User: The target is the phosphotransferase system lactose/cellobiose-specific IIB subunit from Clostridia.

Target sequence: MRSNGKRVVLVACGTGIATSTVVAERVKKIIEENAINADVVQCKMSEVASRENEADLLVTTSILPKTYKIPVVNAMGYLTGMGVEKLDQQILDYLTLKNSEVKKSNG

Starting minibinder: SEEEDERIFDRIDDLLYRLWRKYREDPSEITDRELDTLRDYIDYLERKYRRARRRRGTERIERILIALRIYRDYLEELERLLEELQ

All structures and binding effects here are computed predictions rather than measurements.

What does Trp20Met do in the binder's first helix?

Advisor: It ranks lower than the starting design. Tryptophan's broad ring covers Ile63, Leu64 and Pro65 in a target loop, whereas methionine reaches only Pro65. Binder Tyr74 gains a hydrogen bond to the target's Ile63 backbone, apparently too little to offset the lost packing.

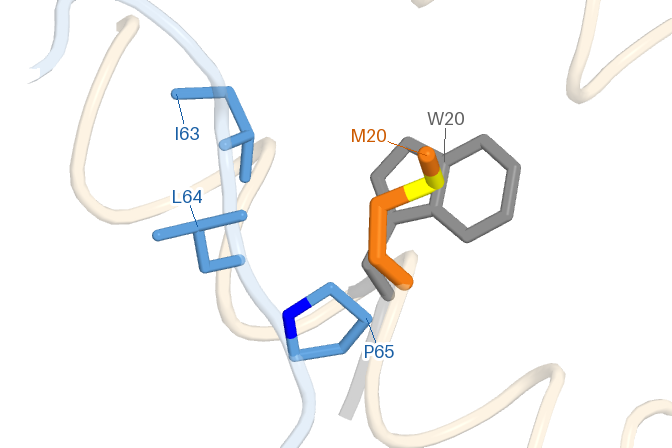
Trp20Met beside target Ile63, Leu64 and Pro65, with the old side chain gray, the new one orange and target residues blue. The close-ups each come from a single predicted structure, whose polar contacts are dashed; only those that persist from model to model count as bonds in the text.

User: What about Tyr71Ala, in the third helix?

Advisor: This variant ranks far below the start. Tyrosine rests against target Met76, and with alanine the binder cannot be placed reliably. Removing the ring may leave a hollow in the interface.

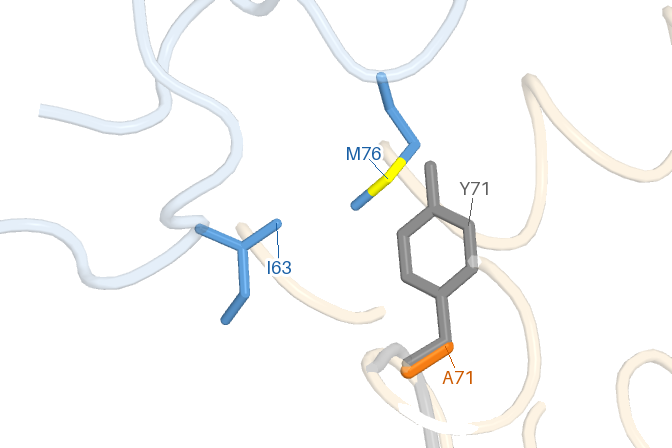
Tyr71Ala laid onto the earlier design's pose, near target Ile63 and Met76.

User: And Tyr71Phe?

Advisor: It is also far inferior by the score, with no dependable binding arrangement. Phenylalanine keeps the ring that meets target Met76, so the hydroxyl seems to matter too, though the contacts do not show why.

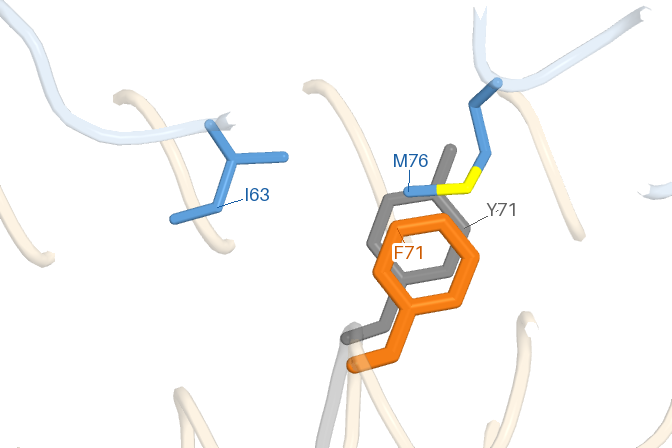
Tyr71Phe near target Ile63 and Met76.

User: How does the neighboring Ile70Thr fare?

Advisor: It ranks much lower than the start. Isoleucine touches target Thr15 and Met76, and the smaller, more polar threonine may cover them poorly. The variant's placement is too uncertain to assign new contacts.

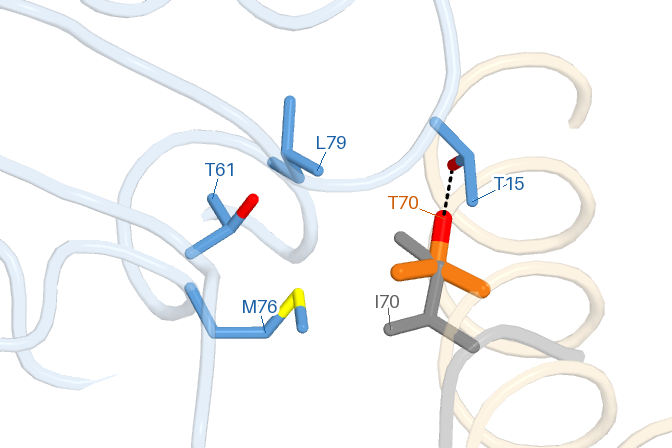
Ile70Thr among target Thr15, Thr61, Met76 and Leu79.

User: What happens with Arg60Leu/Tyr71His?

Advisor: The pair ranks far lower, and its position on the target is unresolved. Leucine cannot make arginine's hydrogen bond to the target's Thr80 backbone, and histidine replaces the ring beside target Met76 with a smaller, more polar one. Either mutation could be responsible.

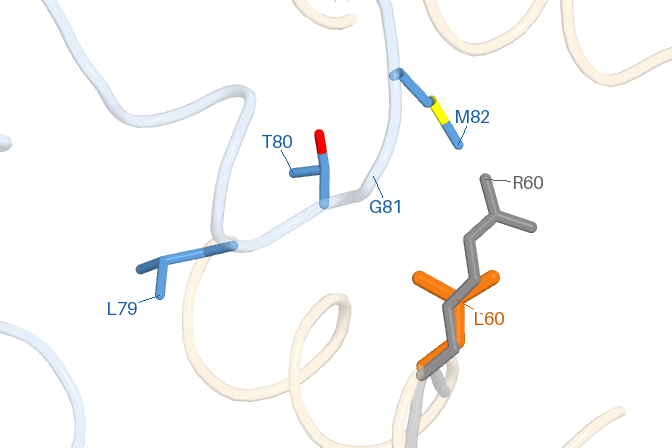
Arg60Leu laid onto the earlier design's pose, near target Thr80, Gly81 and Met82.

User: And Glu6Asp/Tyr17Ile, in the first helix?

Advisor: By the score, this is far inferior to the start. Glu6 originally meets target Met82, and Tyr17 lies against target Pro65. Both replacements have less reach, but no trustworthy complex emerges to show which matters.

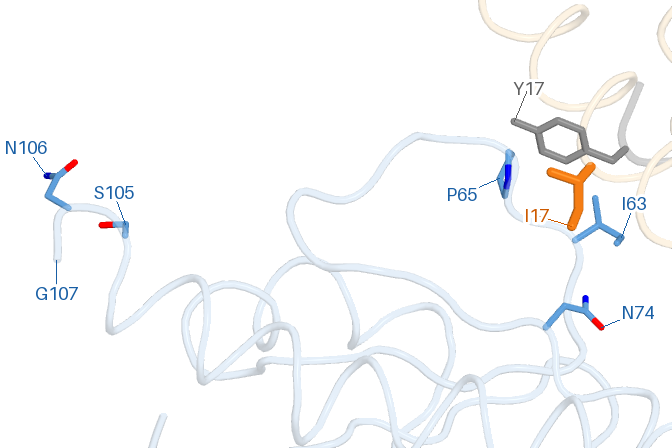
Tyr17Ile near target Ile63, Pro65 and Asn74.

User: What does Arg24Glu do?

Advisor: It ranks far higher and becomes the best design so far. Arginine lies against target Pro65 and hydrogen-bonds to its backbone, while glutamate only grazes it, so the contacts do not explain the gain. One possibility is that removing a positive charge near target Lys66 relieves repulsion.

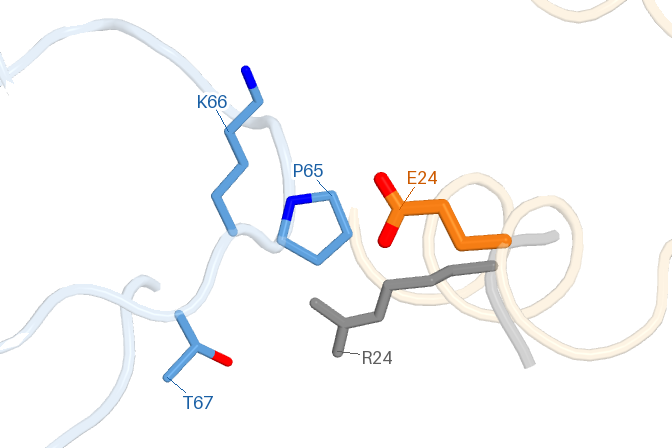
Arg24Glu beside target Pro65, Lys66 and Thr67.

User: With Glu24 in place, what about Asp13Asn?

Advisor: This variant is superior by the score, and Asn13 is carried forward with Glu24. Both side chains hydrogen-bond from the first helix to Asn74 on a target strand. A neutral amide may be easier than a charged carboxylate to shield from water near target Ile63 and Met76.

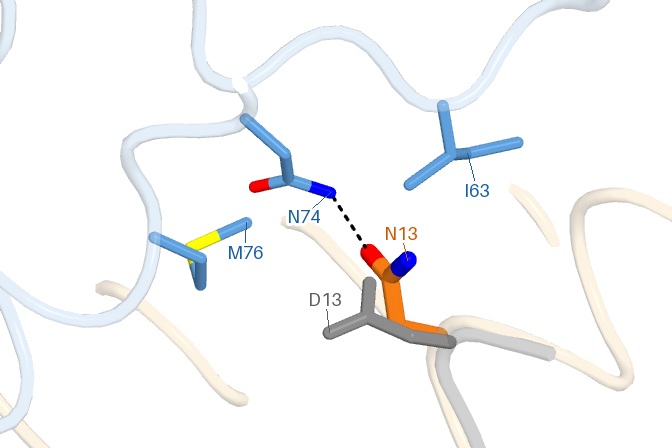
Asp13Asn with target Ile63, Asn74 and Met76.

User: How does Tyr74Trp compare?

Advisor: It ranks lower than the best design so far. Tyrosine hydrogen-bonds to target Ser62 and nestles against Ser62, Ile63 and Leu64. Tryptophan reaches target Thr15 but gives up the hydrogen bond and Leu64. Binder Tyr17 also loses target Pro65, and binder Trp20 loses Leu64, suggesting that the larger ring disturbs the fit along this loop.

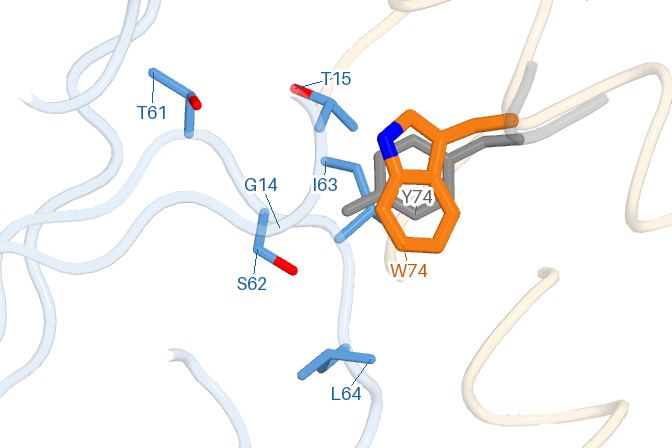
Tyr74Trp among target Thr15, Ser62, Ile63 and Leu64.

User: What about Asp5Val/Glu24Ile?

Advisor: The combination is inferior by the score. Position 5 still touches target Met82, and position 24 still touches target Pro65. Elsewhere, binder Glu2 loses Met82 and binder Arg60 loses a hydrogen bond to the target's Gly81 backbone, which may mean a looser hold on that loop.

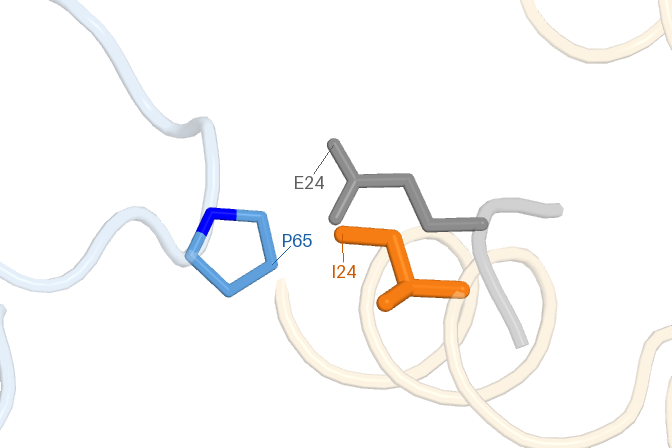
Glu24Ile beside target Pro65.

User: What does Ile70Ser do?

Advisor: It ranks lower. Where isoleucine fits against target Thr15 and Met76, serine hardly reaches either. A small polar side chain probably leaves this patch poorly covered.

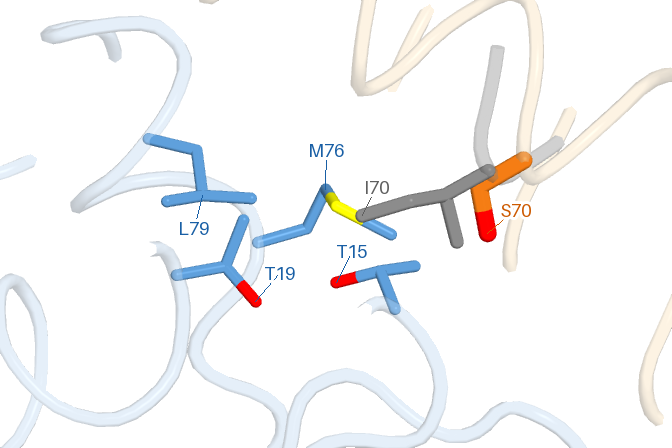
Ile70Ser near target Thr15, Thr19, Met76 and Leu79.

User: And Ile70Met?

Advisor: It ranks about level with the best design so far, so Ile70 stays. Methionine preserves the contacts with target Thr15 and Met76, suggesting that nonpolar bulk matters more here than exact shape.

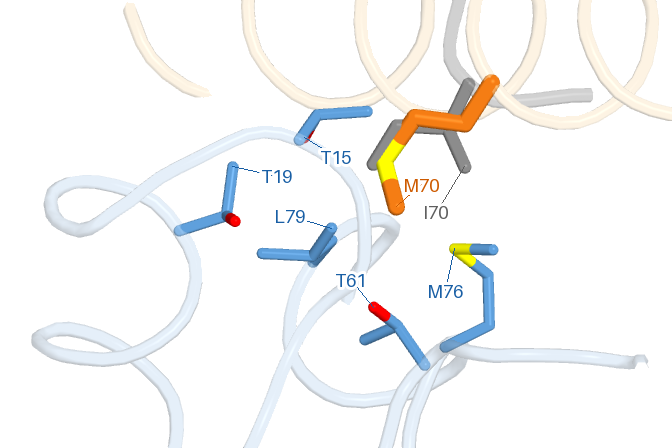
Ile70Met near target Thr15, Thr61, Met76 and Leu79.

User: How about Ile70Arg?

Advisor: That variant ranks far lower. Arginine trades the packing against target Thr15 and Met76 for hydrogen bonds to target Thr61 and the Cys13 backbone, while binder Glu2 loses target Met82. The new bonds probably fail to repay the cost of lost packing and a partly buried charge.

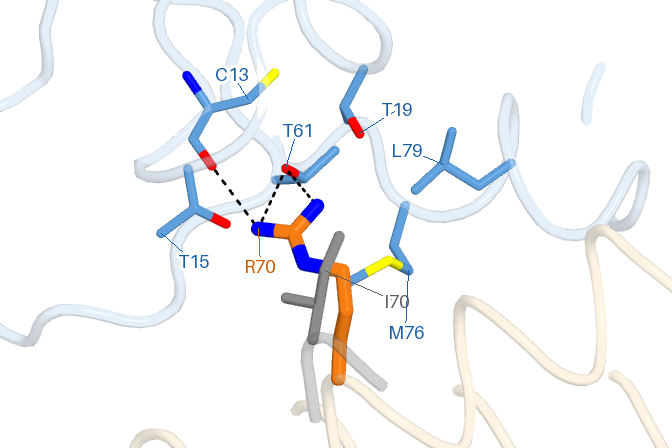
Ile70Arg among target Cys13, Thr15, Thr61 and Met76.

User: What comes of Phe9Leu/Arg60Glu?

Advisor: By the score, it is inferior. Leucine retains phenylalanine's contacts with target Thr80 and Met82. Glutamate, however, cannot donate arginine's hydrogen bonds to the target backbone at Thr80 and Gly81, and it finds no lasting contact. Binder Tyr71 also loses target Ile63. The missing bonds are a plausible cause, but the smaller side chain at position 9 may contribute.

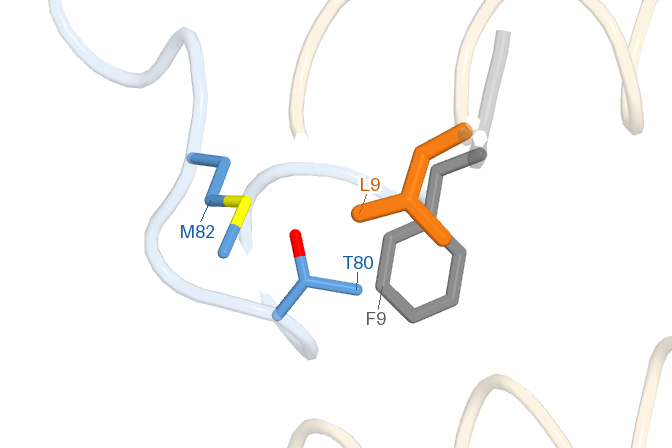
Phe9Leu beside target Thr80 and Met82.

User: And Glu2Lys/Phe9Leu?

Advisor: This pair ranks lower too. Leucine again meets target Thr80 and Met82, but lysine drops glutamate's contact with Met82. Binder Arg60 loses its backbone hydrogen bonds, and binder Ala67 parts from target Met76. Phe9Leu is common to both pairs, yet neither isolates its effect.

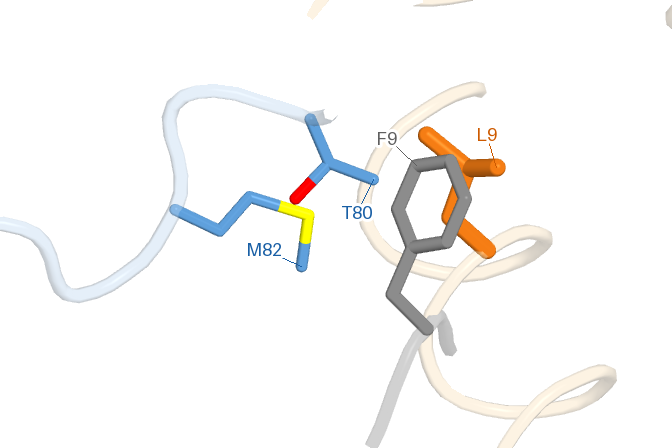
Phe9Leu with target Thr80 and Met82.

User: What does Arg21Asn change?

Advisor: The ranking is essentially unchanged, and Arg21 stays. Both side chains touch target Pro65, so this first-helix contact seems to need neither arginine's length nor its charge.

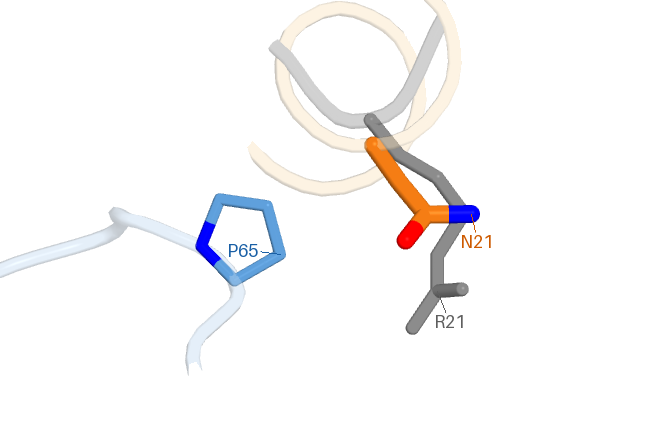
Arg21Asn beside target Pro65.

User: What about Glu24Ile alone?

Advisor: It ranks about the same, so Glu24 is kept. Either residue contacts target Pro65. Since a neutral side chain does as well, the earlier gain likely comes from removing arginine rather than adding negative charge. The result also points to Asp5Val as the liability in Asp5Val/Glu24Ile, at least in that pairing.

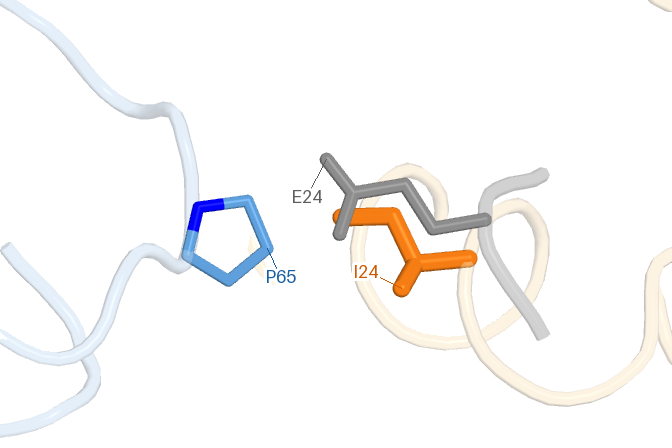
Glu24Ile next to target Pro65.

User: How does Leu38Val/Arg63Gly fare?

Advisor: It ranks higher, and both mutations join the best design so far. Binder position 38, in the second helix, makes no persistent target contact with either side chain. In the third helix, Arg63 leans on target Val22, whereas glycine only brushes target Leu79 and Thr80. Shedding a bulky, charged side chain might help the helix settle, but the contacts neither explain the gain nor separate the mutations.

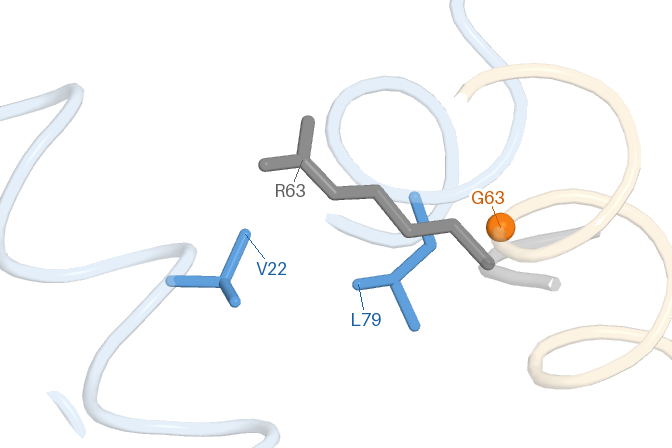
Arg63Gly near target Val22 and Leu79.

User: On that design, what does Glu6Leu do?

Advisor: The two designs are roughly tied by the score, so Glu6 stays. Leucine lies against target Met82 as glutamate does, while binder Tyr17 loses target Leu64. Extra hydrophobicity here brings no evident benefit.

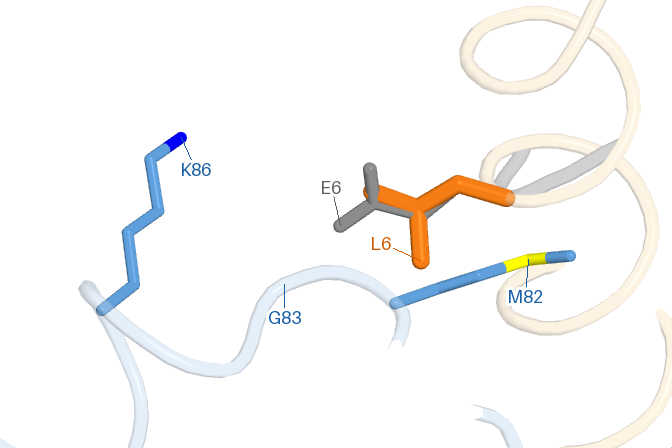
Glu6Leu near target Met82, Gly83 and Lys86.

User: Which design is best overall, and what does this target want from a binder?

Advisor: The best carries Asp13Asn/Arg24Glu/Leu38Val/Arg63Gly. It ranks far higher than the start, and its interface is predicted with confidence.

Final sequence: SEEEDERIFDRINDLLYRLWRKYEEDPSEITDRELDTVRDYIDYLERKYRRARRRRGTERIEGILIALRIYRDYLEELERLLEELQ

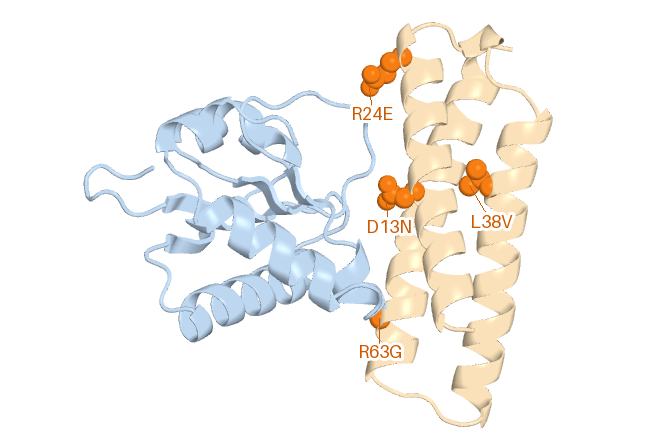
The final complex, with the target pale blue, the binder pale orange and side chains that differ from the start as orange spheres.

The predictions favor a binder whose first and third helices cover the target's Ser62 to Pro65 loop and its surface from Asn74 to Met82. That loop suits aromatic side chains, with binder Tyr17, Trp20 and the hydrogen-bonding Tyr74 gathered around it alongside Leu16. Target Met76 is covered by binder Ala67, Tyr71 and a sizeable nonpolar residue at position 70, either isoleucine or methionine. Beside target Asn74, binder position 13 does better as a neutral amide than as an acid.

Around target Thr80 and Met82, the favored design keeps binder Phe9 and Ile64 for packing, Arg60 for backbone hydrogen bonds, and Glu2, Asp5 and Glu6 along Met82. The evidence for particular side chains here is weaker, since it comes mostly from paired mutations. There is some freedom at binder positions 6, 21 and 24, which accept leucine, asparagine and isoleucine respectively, and Val38 with Gly63 is favored as a pair.

In the binder, the predictions argue against arginine at 24, small polar residues or arginine at 70, methionine at 20, tryptophan at 74, and even a close substitute for Tyr71. Hydrogen bonds alone are a poor guide to predicted binding: Ile70Arg adds them and ranks far lower, while Arg24Glu gives one up and ranks far higher.